Nanobody design against an Acidobacteriaceae inorganic diphosphatase

Target, inorganic diphosphatase from Acidobacteriaceae (possibly one domain): MKSLTDPTKLKPINKKDDLLQVIIETPAGSRNKFAYDPDQGIFALKKVLPAGMVFPYDFGFLPQTIAPDGDPLDVLLLMDEPAFPGCAVHARLIGVIEGEQLDGKKKIRNDRCRCCRSQSHVR

Starting nanobody, numbered sequentially along the chain: QVQLQESGGGLVQPGGSLRLSCAASGFTSSTQLLRWYRQAPGEEREFVAFILVVGGTTNYADSVKGRFTISRDNGKNTLYLQMNSLKPEDTAVYFCVADVNYGRLSWGQGTQVTVSS

The two are predicted to dock like this:
Amino acid sequence: MKSLTDPTKLKPINKKDDLLQVIIETPAGSRNKFAYDPDQGIFALKKVLPAGMVFPYDFGFLPQTIAPDGDPLDVLLLMDEPAFPGCAVHARLIGVIEGEQLDGKKKIRNDRCRCCRSQSHVR
Amino acid sequence: QVQLQESGGGLVQPGGSLRLSCAASGFTSSTQLLRWYRQAPGEEREFVAFILVVGGTTNYADSVKGRFTISRDNGKNTLYLQMNSLKPEDTAVYFCVADVNYGRLSWGQGTQVTVSS
């Protein structure tokens, strides 16, 4: 039986062009939040946003990275068209969105999202 | 503009250790990811390691995992590569690289590391 590739173990740097390889979790325009479920090895629906709210961009993660909370680093992707959960996209890092996350009333300054631009000719 | 200056290269015997440094200016503005690459004579450049400027998440090429450690010193805006258990195949020019605005890479000039008896 062949083992399925864990998307969190994919290479984060493409050798040929030095671009980042980002794995999409939730596409732009989705009211559904999808995320990789490592226990099941699939992308699963985690929640549905309130009516009138959608993801404004594709969101994903950078493989082989571990943020302080134990999850891979979050990436926001600027794409011409939305992708789909599990899609690999080669992208350039163009910025960071600094956010403050609160746990209760305690301020946590954490940069949890990178802004990347997909390469329209990747693969 | 990000300016990158590597230092700490040299000649070392197999099994030895060496620490490379990269002084970076403009480090905290547009720079999000810092990398080490290396290039041996007659070969293409090879990714070695990266570290995120914020949060400090790291990644290593398989060929150096467990032997090399990438780190940063926020107080000095300095990137480091600690290289232990060096082998002749680690002989290369080592480059400090930064991901800058618009996804371009900014490269240092490189520092020579030679591992030989």

All structures and effects on binding were predicted by a computational model rather than measured.

The first mutant combined N59M in the nanobody's CDR2 with L105M in CDR3. Asn59 had rested against target Pro12 and hydrogen-bonded to Gln64, while Leu105 only grazed target Asp18. It ranked lower than the starting design. The model could not place it reliably, so the methionines' contacts were unknown and neither replacement could be singled out.

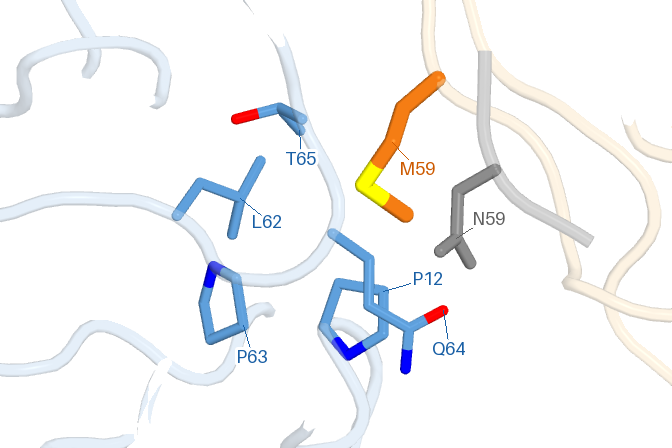
N59M near target Pro12, Gln64 and Thr65, with the old side chain gray, the new one orange and target residues blue. These views use one predicted model apiece and draw its polar contacts as dashes; only those that persist from model to model count as bonds in the text.

N59M was then made alone, again removing the amide that bonded to target Gln64. The ranking was essentially unchanged. Met59 lay against target Pro12 and Gln64, and in a shifted pose nanobody Leu33 met target Leu93 and Leu105 met Asp18. The added packing may have offset the lost bond, and the earlier drop probably involved L105M.

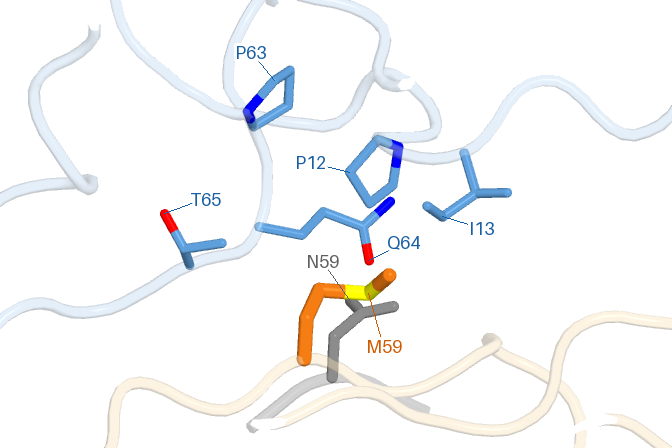
N59M near target Pro12, Ile13 and Gln64.

T57N in CDR2 was paired with G103V in CDR3. Thr57 had contacted target Thr65, and Gly103 had brushed target Arg92 and Leu93. This mutant was predicted to bind far worse and had no dependable pose. Branched valine may have restricted a loop that needed glycine's flexibility, though T57N could also have contributed.

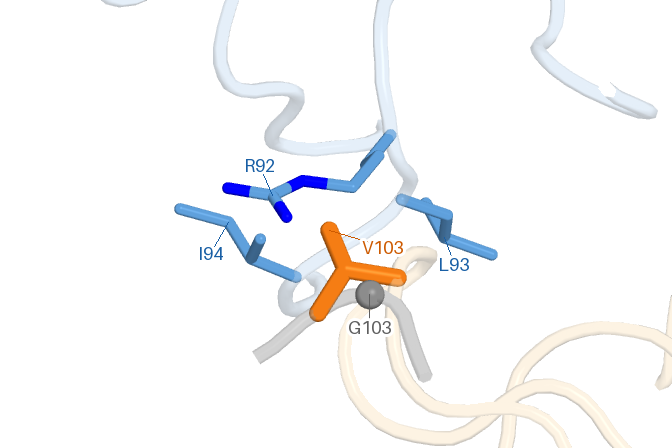
G103V overlaid on the earlier pose, near target Arg92, Leu93 and Ile94.

Another mutant carried Q32F in CDR1 and G103P. Both original residues lay by target Leu93, Gln32 firmly and Gly103 marginally. The modelled interface deteriorated sharply, leaving no trustworthy contacts. The phenyl ring may have been too bulky beside this target strand, or proline may have forced CDR3 into an unsuitable shape.

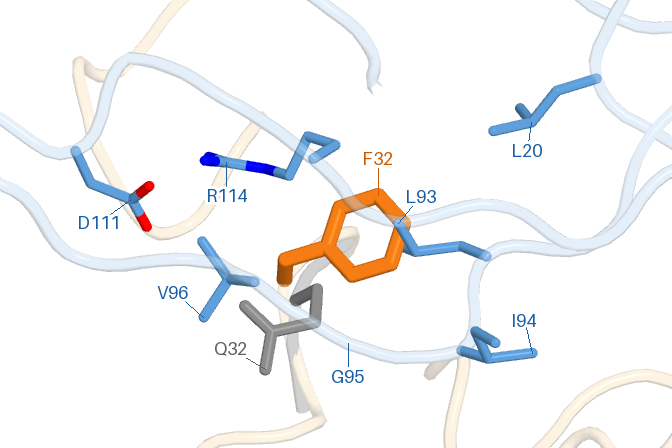
Q32F overlaid on the earlier pose, near target Leu93, Gly95 and Val96.

T57S and G103S put serines at the positions beside target Thr65 and target Arg92 and Leu93, respectively. The pair underperformed heavily in silico, with no settled pose. Valine, proline and even small serine at 103 had now all accompanied large losses, suggesting a need for glycine, although none was tested alone.

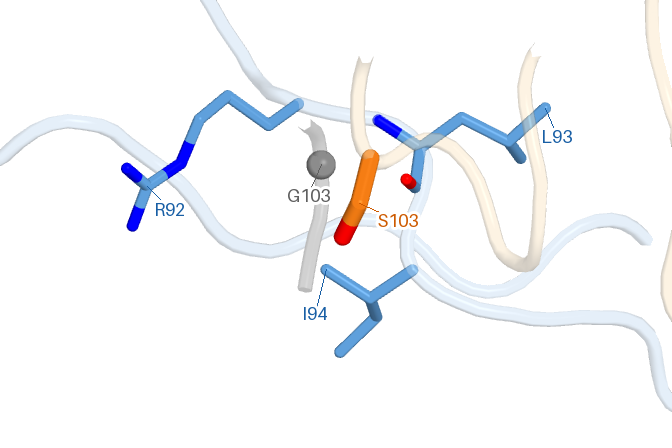
G103S overlaid on the earlier pose, near target Arg92, Leu93 and Ile94.

Q32Y and L52Y replaced the glutamine against target Leu93 and a CDR2 leucine that lightly touched target Leu73 and Arg114. The mutant ranked far lower, and its placement was uncertain. As with Q32F, a ring at 32 may have crowded the interface, but the tyrosine at 52 could have done so too.

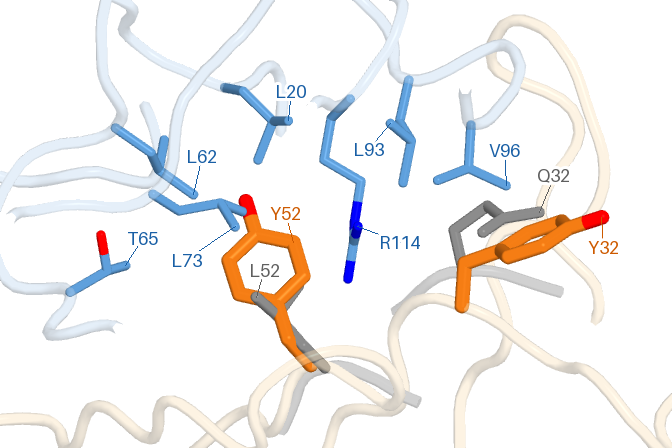
Q32Y and L52Y overlaid on the earlier pose, near target Leu73, Leu93 and Arg114.

R35N shortened a CDR1 arginine that had hydrogen-bonded to the backbone of target Asp18. Predicted binding became much worse with this single replacement, and no reliable complex emerged. Asparagine probably could not reach that backbone, and it also lacked the positive charge that suits an acidic neighbour.

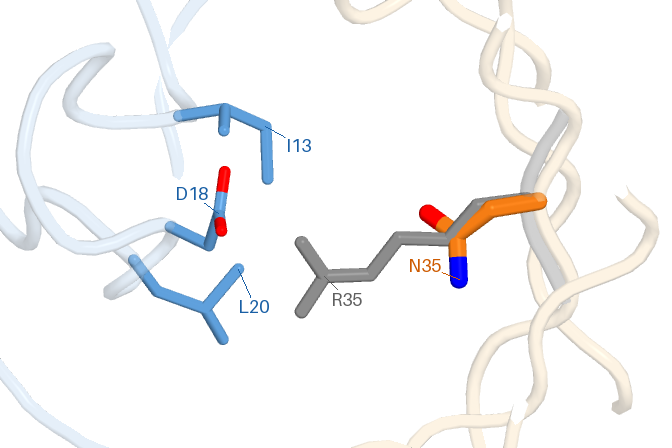
R35N overlaid on the earlier pose, near target Ile13, Asp18 and Leu20.

Q32N was combined with Y102N in CDR3. Gln32 had sat against target Leu93, and Tyr102 had only skimmed target Arg92 and Ile94. The modelled interface improved greatly, and this mutant became the current lead. The pose shifted, with Asn32 still on Leu93, nanobody Leu33 joining it, and Asn102 making no persistent contact. Smaller side chains may have let the nanobody settle better against this strand, but the two effects could not be separated.

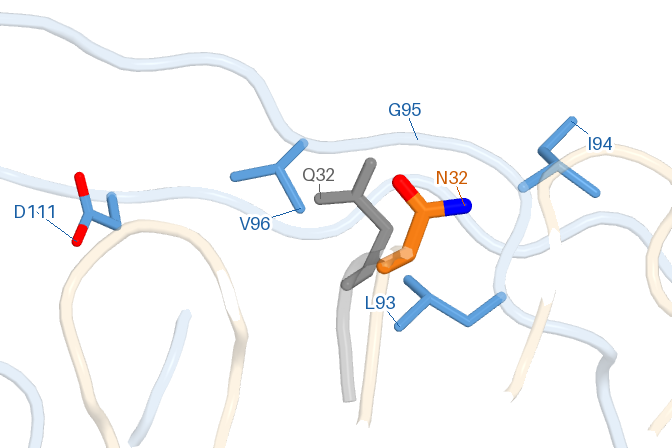
Q32N near target Leu93, Gly95 and Val96.

L52Q and G55L were made in CDR2 of the current lead, where Leu52 leaned on target Leu73 and Gly55 had no lasting contact. The mutant was predicted to bind much worse and could not be positioned with confidence. A polar amide may have suited the hydrophobic Leu73 poorly, or losing glycine may have strained the loop.

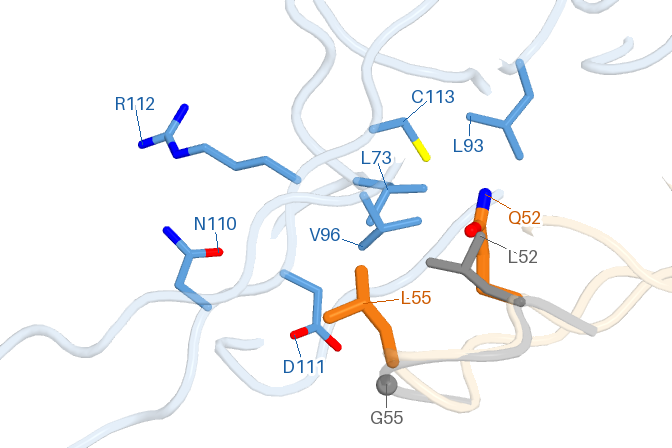
L52Q and G55L overlaid on the earlier pose, near target Leu73, Val96 and Asp111.

L52D came with N101R in CDR3, exchanging the leucine on target Leu73 and an asparagine that grazed target Ile94. This pair fell far below the current lead in the ranking, without a credible pose. Burying a carboxylate against a hydrophobic surface is costly and was a plausible cause, though the long, charged Arg101 may have added to it.

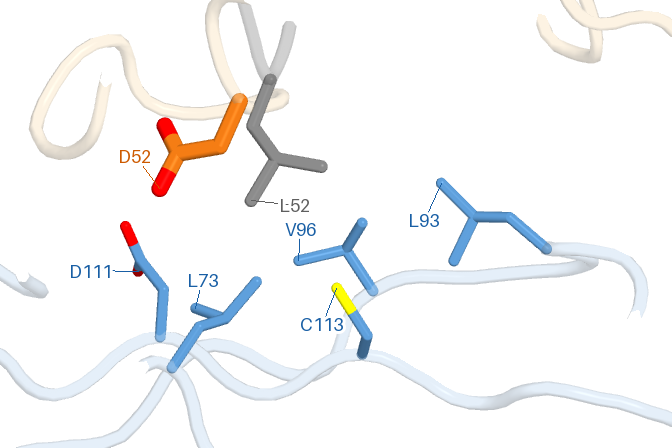
L52D overlaid on the earlier pose, near target Leu73, Leu93 and Val96.

T31I in CDR1 was joined by N59S. Thr31 had no regular target contact, whereas Asn59 touched target Pro12 and hydrogen-bonded to the Gln64 backbone. The mutant outperformed the current lead in silico and took its place. Ser59 kept the backbone bond but left Pro12, and Ile31 made no steady contact. A compact hydroxyl may have fitted more easily, but the contacts did not explain the gain or show which replacement caused it.

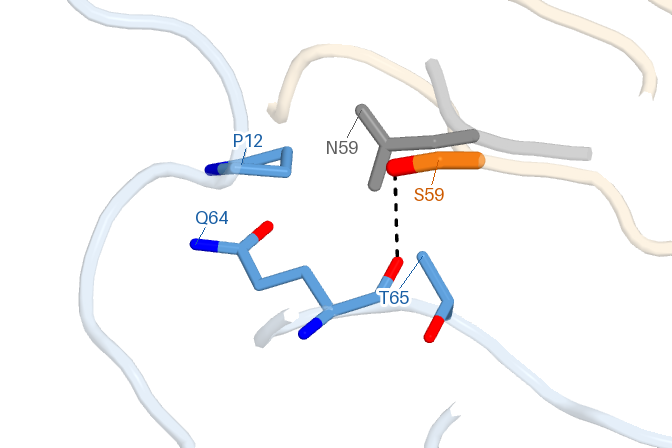
N59S near target Pro12, Gln64 and Thr65.

T57I was made alone, at a threonine that in the current lead lay against target Ile66. It was predicted to bind better and was carried forward. Ile57 contacted target Thr65, Ala67 and Leu73. Isoleucine keeps threonine's branching but swaps the hydroxyl for an ethyl group, which probably covered this largely nonpolar patch more fully.

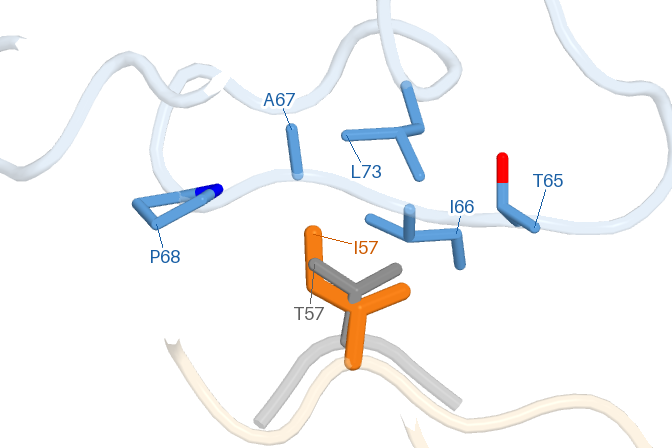
T57I near target Thr65, Ile66, Ala67 and Leu73.

F50R in CDR2 was paired with N101H. Phe50 had nestled among target Pro12, Ile13, Leu62 and Thr65, while Asn101 made glancing contact with target Ile94 and Val122. The modelled interface deteriorated severely, and no pose could be trusted. Putting a charge in place of a ring in that mostly hydrophobic cluster was the likelier cause, although N101H was not tested separately.

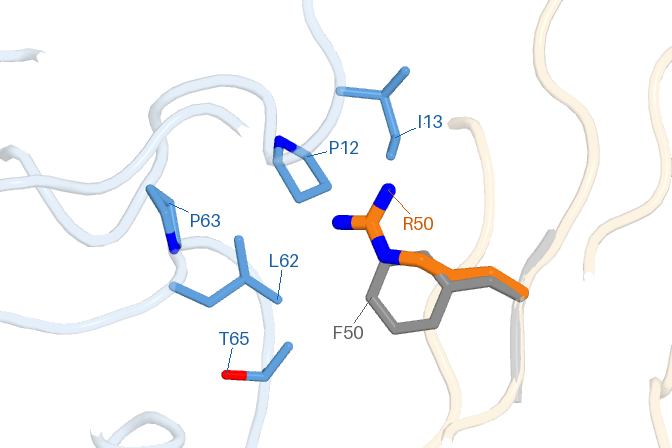
F50R overlaid on the earlier pose, near target Pro12, Ile13, Leu62 and Thr65.

I57S and N101Q altered the isoleucine spanning target Thr65, Ala67 and Leu73 and the asparagine at the edge of target Ile94 and Val122. The mutant ranked lower. Ser57 retained only Leu73, and Gln101 had no stable contact. Nanobody Phe50 lost target Pro12 and Leu62, and nanobody Asp99 lost target Leu93. Nanobody Thr58 and Lys65 gained hydrogen bonds to target Ile66 and Gln64, respectively, and Ser59 met target Thr65, but these apparently did not make up for the lost packing.

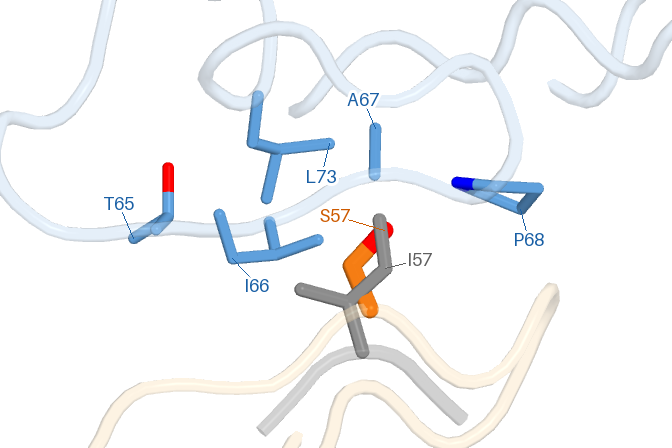
I57S near target Thr65, Ala67 and Leu73.

L33I and L52V changed two leucines, the first resting on target Leu93 and the second on target Leu73, Val96 and Cys113. In silico, the mutant underperformed by a wide margin. Ile33 kept Leu93, but Val52 traded all three partners for target Arg114. Nanobody Asn32, Val54 and Asp99 also lost target Gly95, Glu98 and Leu93, respectively. Valine was probably too short to fill the leucine's site, though the altered branching at 33 may have contributed.

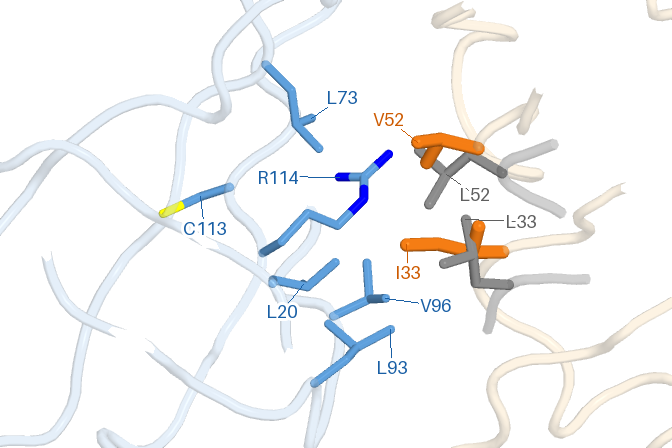
L33I and L52V near target Leu73, Leu93, Val96, Cys113 and Arg114.

V54I and I57Y enlarged two CDR2 residues. Val54 had contacted target Val96 and Glu98, and Ile57 target Thr65, Ala67 and Leu73. Predicted binding was worse than for the current lead. Ile54 kept the same partners, while Tyr57 held Ala67 and Leu73, left Thr65 and reached Ile66, Pro72 and Asp111. Nanobody Thr58 gained a backbone hydrogen bond with target Ile66, and Ser59 met target Thr65. The broader contacts did not account for the decline, though the added bulk may have fitted less comfortably.

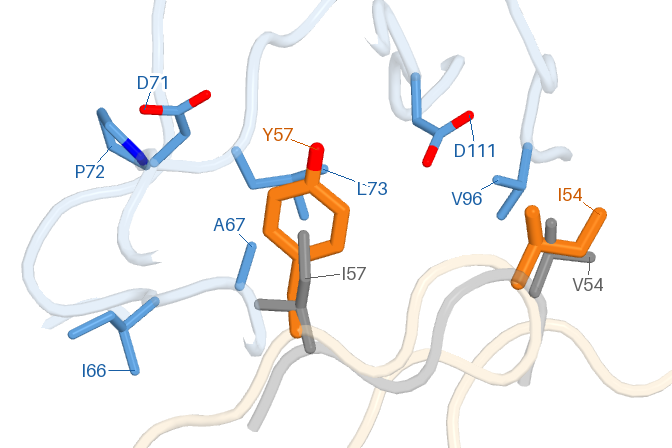
V54I and I57Y near target Ala67, Pro72, Leu73, Val96 and Asp111.

The best design overall carried T31I, Q32N, T57I, N59S and Y102N. It ranked far higher than the starting nanobody, and its interface was predicted with confidence.

Final nanobody: QVQLQESGGGLVQPGGSLRLSCAASGFTSSINLLRWYRQAPGEEREFVAFILVVGGITSYADSVKGRFTISRDNGKNTLYLQMNSLKPEDTAVYFCVADVNNGRLSWGQGTQVTVSS

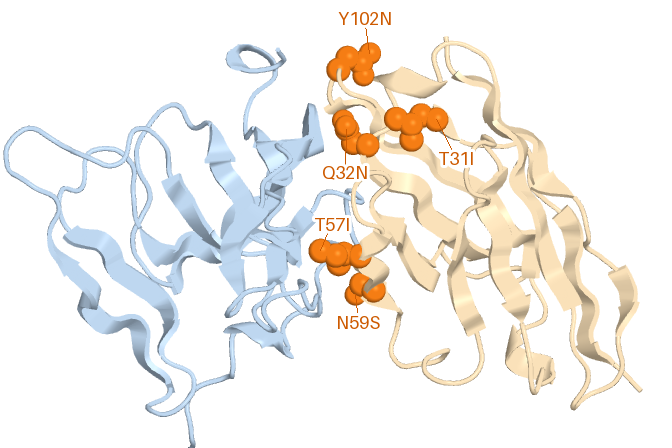
The whole final complex, with the target pale blue, the nanobody pale orange and side chains that differ from the start as orange spheres.

Against this target, the predictions favored a hydrophobic CDR2 face with closely fitting side chains. Nanobody Phe50 covered target Pro12, Ile13, Leu62 and Thr65, with framework Phe47 also on Ile13. Leu52 sat against target Leu73, Val96 and Cys113, Val54 against Val96 and Glu98, and Ile57 against Thr65, Ala67 and Leu73. Isoleucine at 57 was the one gain traced to a single replacement. Along the target strand from Leu93 to Val96, the model favored compact Asn32, with Leu33 and Asp99 also on Leu93 and a small residue in place of Tyr102.

The favored polar contacts were hydrogen bonds from nanobody Arg35 and framework Tyr37 to target Asp18, and from Ser59 to the target Gln64 backbone. Position 59 looked tolerant, whereas shortening Arg35 to asparagine was the clearest thing to avoid. On the weaker evidence of paired replacements, the predictions also disfavored charge at 50, polar, shorter or aromatic residues at 52, rings at 32, serine or tyrosine at 57, and the loss of Gly103.